# Changing a nanobody against a polyketide cyclase family protein

The target is a polyketide cyclase/dehydrase/lipid transport protein from Streptosporangiaceae.

Target sequence: MHFETTIDIDAPLERIWRVMTDIARWPAFMPTVTSVERLGDGPPALGGRIRIKQPGLPALLWRVTEFDEGSSFGWRSAGAGLTTVAGHTLTPRTAGASLRLTIDQSGPAAPLIGLLTKGRTTRYVRTEAESIKRRCEG

Starting nanobody, numbered sequentially rather than by an antibody scheme: EVQLVESGGGLVQAGGSLRLSCAASGFTVRNGIVGWYRQAPGKQRVVVASILPGDLLYYPDSVKGRFTISRDNAKNTVYLQMNSLKPEDTAVYYCAKLDIEEKYKLHWGQGTQVTVSS

Backbone model:
Amino acid sequence: MHFETTIDIDAPLERIWRVMTDIARWPAFMPTVTSVERLGDGPPALGGRIRIKQPGLPALLWRVTEFDEGSSFGWRSAGAGLTTVAGHTLTPRTAGASLRLTIDQSGPAAPLIGLLTKGRTTRYVRTEAESIKRRCEG
Amino acid sequence: EVQLVESGGGLVQAGGSLRLSCAASGFTVRNGIVGWYRQAPGKQRVVVASILPGDLLYYPDSVKGRFTISRDNAKNTVYLQMNSLKPEDTAVYYCAKLDIEEKYKLHWGQGTQVTVSS
């Protein structure tokens, strides 16, 4: 299963990047994230581990697999039957930036999960994008 | 503990029908996320039917219209009715229960062989 969404954000790219990568603050403004626990020291970096709880989902461990400062970051969560890869990419625009969010799910549980959670997964990804936009523009 | 025991496999001629049963223990099928999978020789295990709470059903195109998943909550059992069987349906059929709270673990039965002859 693959889903992506793109949203334009009317804010300086540096502000968008800071809001997006300050993952510890997400629960304060993103209704699809209940809690965030960093499992290492320091700012987000390649190989960093974060435990994230979202409504209706188990608490999942994510590992940062891509981190290109000011441009993109991505992370991966692998369970016994399901692997999820999520990406976040900023593209500069004349005013502001375009944020592209991607999510990919694979593994033997993916067909069952796709039926159960397709609406929720797409809604959560869209809400993440909209929440970041609101936080950056407000 | 979650256990799944498949039965009802066998040899059948093309065009025939079989009904597979998956007797479940350790959870209630009413609230469970249960799928039927099959594995043909040399191939990966793939889903052929699933049933979700609220009787949401899924079938891939290869079996849609021929296979029907159902459950009997009183017997805690999930069924797969297979009609208009083809030789390419020959496989070991597995029942599986998805456990979201255990990080999407699948609990598998031991499987039942279905062989469809020409």

Every structure and every effect on binding described here is computed, not measured.

1. What happens when the binder takes S50W+K105M, in CDR2 and CDR3? It ranks worse, and the starting design stays. Tryptophan packs against target L112, which serine only grazes, but methionine gives up the lysine's contact with target A80. Binder K103 also loses its backbone hydrogen bond to A80. These losses may outweigh the new packing, though neither change is tested alone.

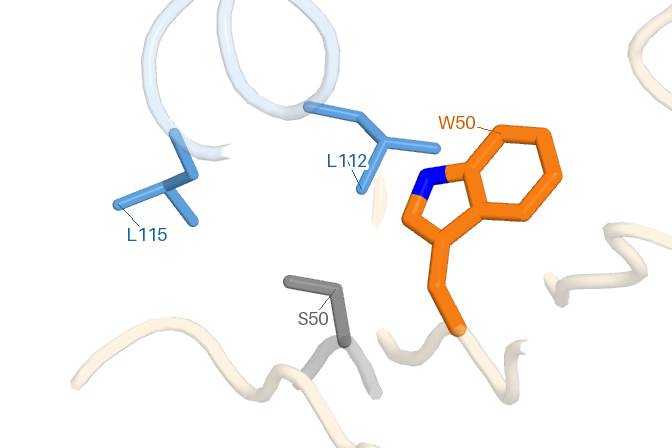
S50W beside target L112 and L115, with the old side chain gray, the new one orange and target residues blue. Throughout, dashed lines are the polar contacts of just the one model drawn; the description keeps to bonds found in a majority of the models.

2. How does E101M, in CDR3, fare on its own? It is predicted to bind more tightly and becomes the best design so far. Glutamate hardly reaches target P58, whereas methionine lies against both L57 and P58 in that target loop. Binder I100 and Y104 ease off P58 meanwhile. A flexible nonpolar side chain probably suits this leucine and proline better than a carboxylate, which prefers water.

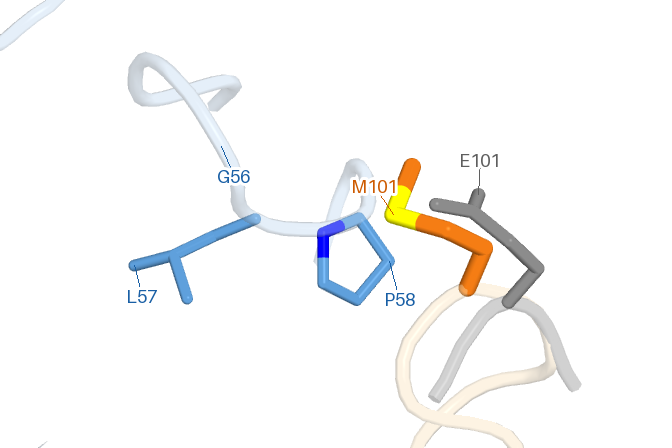
E101M beside target G56, L57 and P58.

3. With M101 carried forward, what does I100L+L106E do in CDR3? The pair ranks far worse and is dropped. Beforehand, binder I100 only brushes the target, while L106 rests on target P108 and A109. The variant yields no reliable model of the complex, so its contacts are unknown. Placing a charge against proline and alanine seems a likelier cause than exchanging isoleucine for leucine.

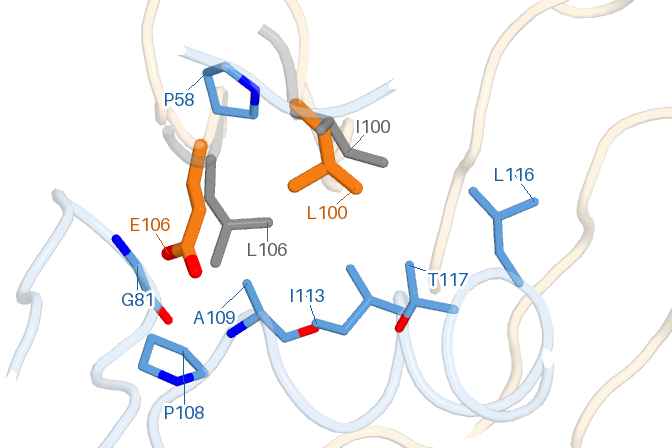
I100L+L106E laid onto the earlier design's pose, with target residues including P58, P108, A109 and L116.

4. Suppose S50W returns with a CDR1 partner, as G35E+S50W? This is predicted to be very damaging and is not kept. Binder G35 and S50 both sit just within reach of target L112, and once they are enlarged, no convincing bound arrangement emerges. Tryptophan still allowed one in round 1, which casts suspicion on the glutamate, presumably too large and polar beside that leucine.

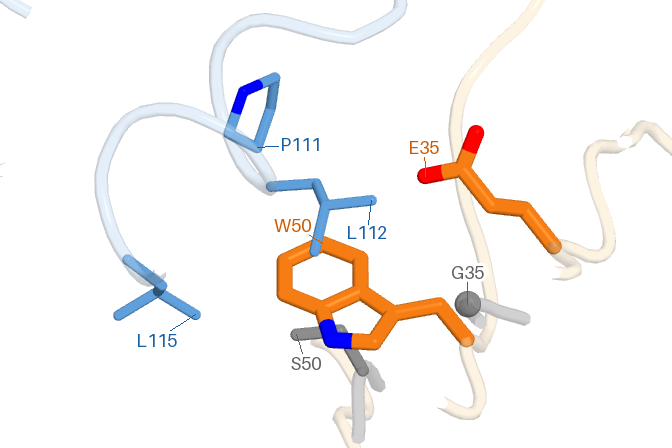
G35E+S50W near target P111, L112 and L115.

5. What about L106M alone, in CDR3? It is predicted to be tolerated, ranking about the same, so the best design so far keeps its leucine. Methionine covers the same target residues, P108 and A109, and binder W108 picks up contact with P108. One medium-sized nonpolar side chain can apparently stand in for another here.

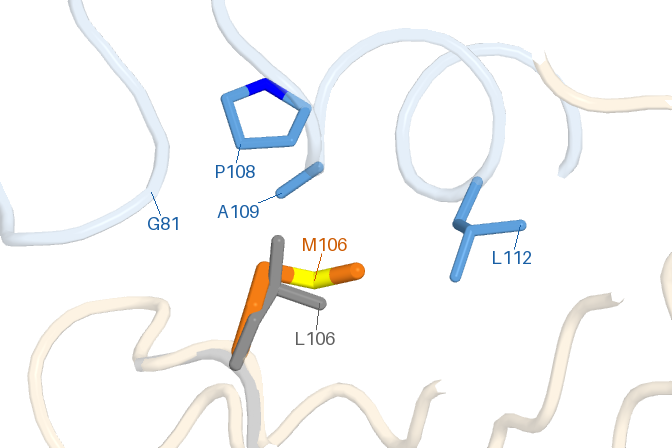
L106M with target G81, P108, A109 and L112.

6. Where does L52F+L106N, spanning CDR2 and CDR3, leave the design? Ranked far worse, so both leucines stay. Binder L52 lies on L115 and L116 of the target helix, and L106 on target P108 and A109, but the variant cannot be placed with confidence. Phenylalanine may crowd the helix, and asparagine, like glutamate earlier, may be too polar for a site that accepts leucine and methionine.

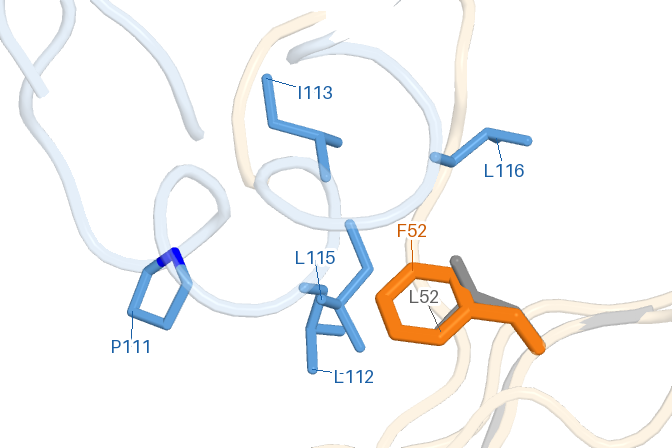
L52F laid onto the earlier design's pose, with target residues including L112, L115 and L116.

7. And if CDR1 and CDR3 change together, as G35F+Y104H? The prediction is a strongly destabilized complex, and the pair is discarded. Binder Y104 normally nestles against target L82 and I113 while its backbone hydrogen-bonds to target G81. No trustworthy pose shows what replaces this. Histidine offers less nonpolar surface, and phenylalanine may not fit where glycine sat beside target L112; either could be responsible.

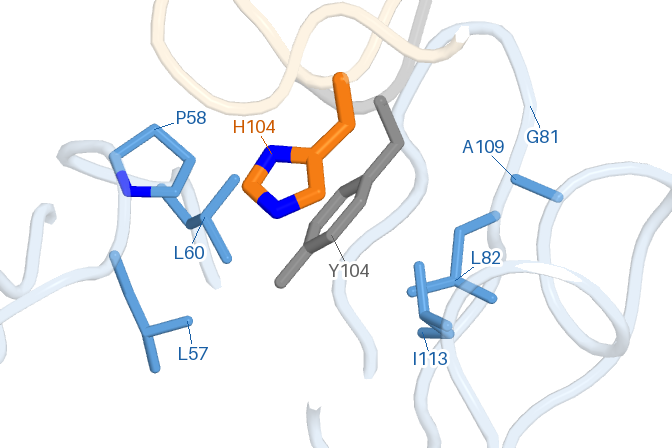
Y104H superimposed on the earlier design's pose, with target residues including G81, L82 and I113.

8. What would you expect from S50E+L98F, in CDR2 and CDR3? It ranks far worse and is set aside. Binder L98 fits against target A109, L112 and I113, and S50 lightly touches that same L112. The new binding geometry is uncertain, but a rigid ring could overfill the leucine's place, and glutamate would bring a charge to a greasy surface.

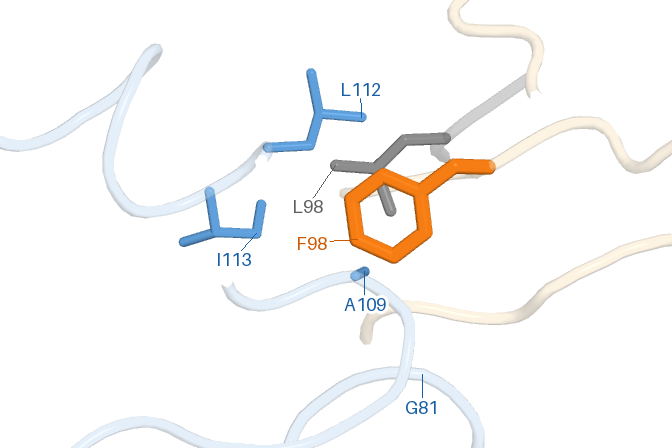
L98F with target G81, A109, L112 and I113.

9. How does CDR1 respond to I33F+G35Y? Much weaker binding is predicted, so the design carrying only E101M remains the best so far. Binder I33 leans on target L112, with G35 close by, and the variant finds no dependable pose. Every replacement of G35 has gone this way, suggesting little room there, although each came with a second change.

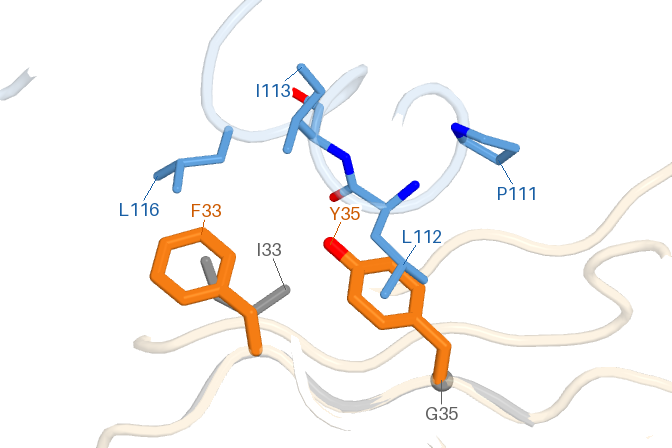
I33F+G35Y laid onto the earlier design's pose, beside target P111, L112, I113 and L116.

10. What comes of L52M+K103A, in CDR2 and CDR3? The pair is predicted to be advantageous and is carried forward. Methionine retains the leucine's contacts with target L115 and L116. Alanine only skims the target, surrendering the lysine's packing on target L60 and its backbone hydrogen bond with A80. In the binder's framework, V47 gains a backbone hydrogen bond to target P108, while Y37 trades its hydrogen bond to P108 for packing. The binder may settle more comfortably overall, but the credit cannot be assigned to either change.

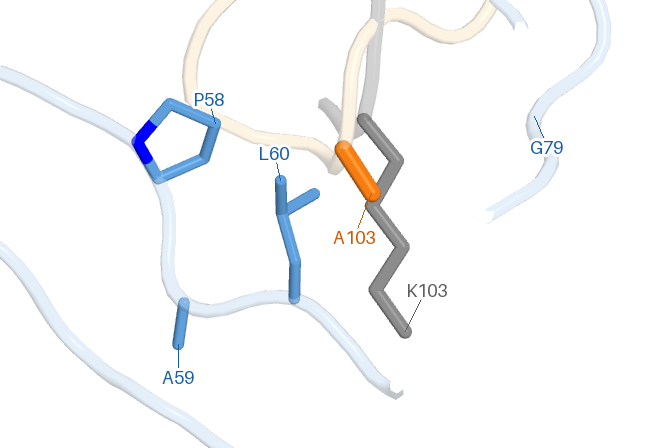
K103A beside target P58, A59, L60 and G79.

11. From there, how does Y58K+I100Y, again in CDR2 and CDR3, compare? It ranks worse and is not adopted. Binder Y100 leaves the isoleucine's contact with target L116 to pack against target L57 and P58 and hydrogen-bond to the G56 backbone. Binder K58 meets target L115 and L116, where tyrosine covered P111 and L112. The pose shifts, and binder V47 loses its hydrogen bond. Removing the ring at 58 plausibly costs more than the new contacts return.

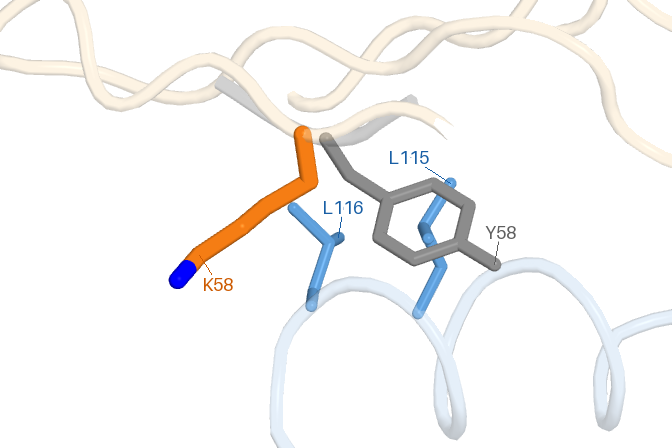
Y58K near target L115 and L116, with the old binder laid onto the new pose.

12. Which way does Y58I+M101D move the prediction? Toward much weaker binding, so neither change is kept. Aspartate scarcely reaches target P58, giving up the methionine's packing on target L57 and P58. Isoleucine contacts target L115 instead of P111 and L112, and binder V47 again loses its hydrogen bond. Since round 2 favored methionine over an acid at 101, aspartate probably accounts for part of the decline.

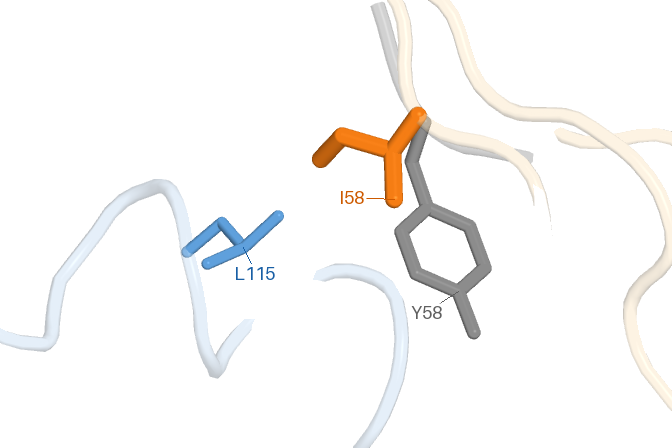
Y58I beside target L115, with the old binder superimposed on the new pose.

13. What if the binder takes L57V+A103Y, in CDR2 and CDR3? This is predicted to destabilize the complex, and the best design so far stands. The binder's own L57 has only a glancing contact with target L115, and valine has no lasting one. Tyrosine packs against target A59 and L60, but binder M101 loses target L57. A large residue at 103 may pull CDR3 from its preferred seat, though the valine could also matter.

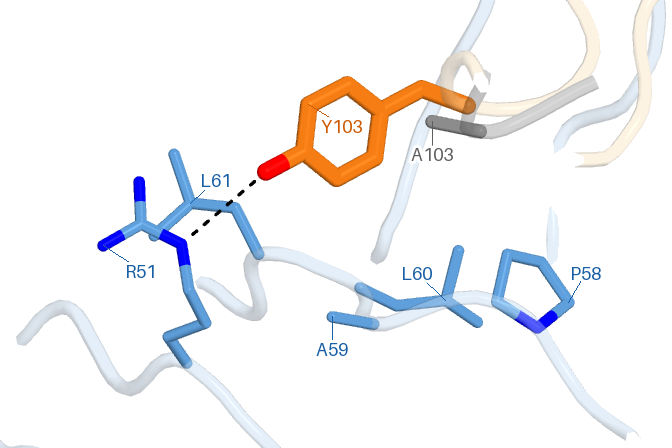
A103Y with target R51, P58, A59, L60 and L61.

14. How do two valines in CDR2, S50V+Y58V, perform? They rank far worse and are left behind. Binder V50 adds target L116 to the serine's contact with L112, but V58 abandons target P111 and L112 for L115. The binder shifts, and its V47 hydrogen bond to target P108 disappears. That bond is lost in every round replacing Y58, which suggests that the tyrosine helps hold the binder in register.

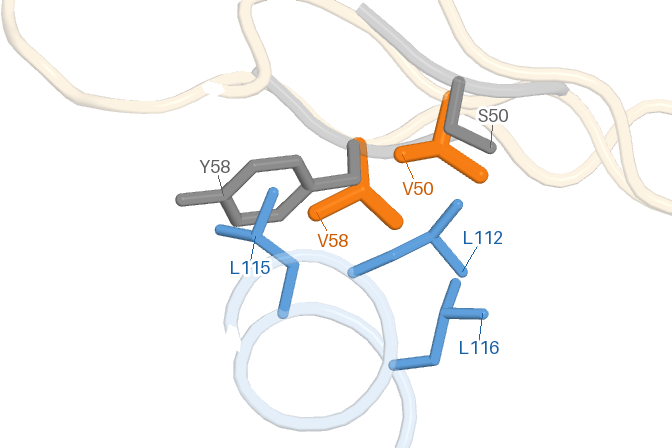
S50V+Y58V near target L112, L115 and L116, with the old binder laid onto the new pose.

15. What is the effect of L56R+I100F, in CDR2 and CDR3? The pair is predicted to stabilize the complex and becomes the best design so far. Phenylalanine keeps the isoleucine's contact with target L116 and adds P58 and T117, bridging the target's loop and helix. Arginine packs against target L115 as leucine did, although its positive charge sits near target K118. The ring's wider reach is an appealing explanation, but no variant separates the two changes.

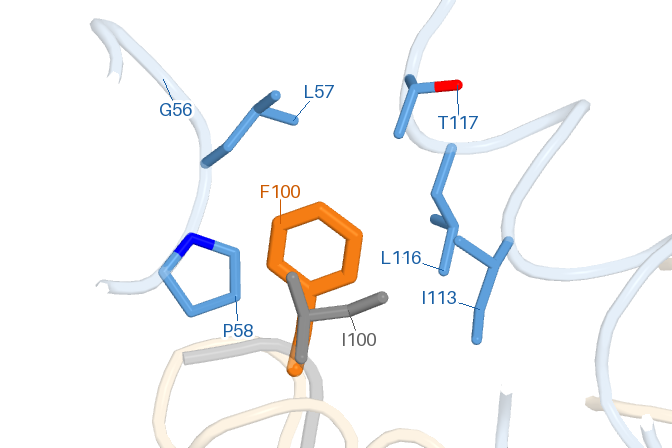
I100F among target G56, L57, P58, I113, L116 and T117.

16. What does L98I+Y104F do within CDR3? It ranks far worse and is not retained. Isoleucine still touches target L112 and I113. Phenylalanine, like tyrosine, meets target P58, L60, L82 and I113 and keeps the backbone hydrogen bond to G81. One side chain branches differently and the other loses a hydroxyl, but the contacts do not explain so large a drop.

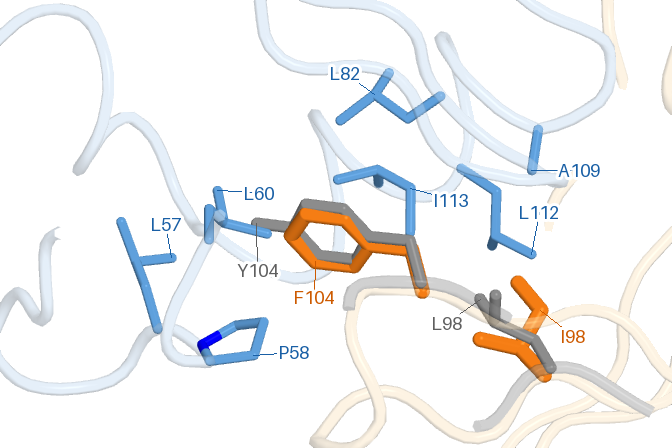
L98I+Y104F with target residues including P58, L60, L82, L112 and I113.

The best design overall comes from round 15 and carries L52M+L56R+I100F+M101 in place of E101, together with K103A. It ranks far better than the start, and its interface is predicted with confidence.

Final sequence: EVQLVESGGGLVQAGGSLRLSCAASGFTVRNGIVGWYRQAPGKQRVVVASIMPGDRLYYPDSVKGRFTISRDNAKNTVYLQMNSLKPEDTAVYYCAKLDFMEAYKLHWGQGTQVTVSS

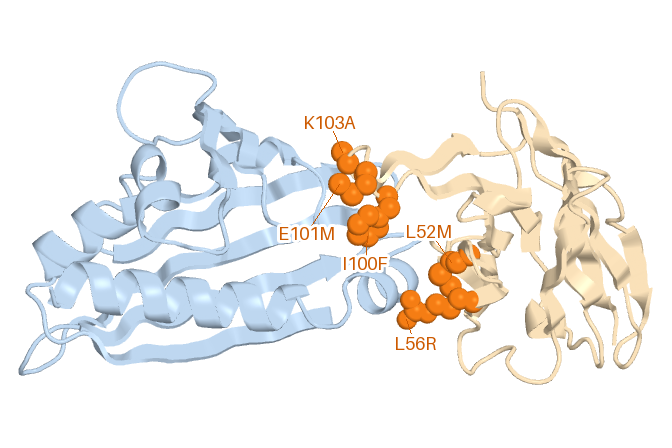
The whole final complex, with the target pale blue, the binder pale orange and side chains that differ from the start as orange spheres.

So what does this target want from a binder? The predictions favor nonpolar cover over two neighboring surfaces. On the target helix, binder M52, Y58 and L98 surround L112 and extend to P111, I113, L115 and L116. On the target loop at L57 and P58, they favor methionine over an acid at binder position 101, the only gain traced to a single change. Binder F100 and Y104 span both surfaces with aromatic rings. Leucine or methionine suits binder position 106, which joins framework Y37 and W108 around target P108. Backbone hydrogen bonds from binder V47 to target P108 and from binder Y104 to target G81 complete the modelled interface.

The predictions also favor keeping binder positions 35, 50 and 103 small, and they accommodate arginine at 56. They argue against polar residues at 106, against replacing Y58, and against assuming that conservative changes at L98 and Y104 are harmless. Most of this evidence comes from paired changes, so it is firmer for the combinations than for any one position.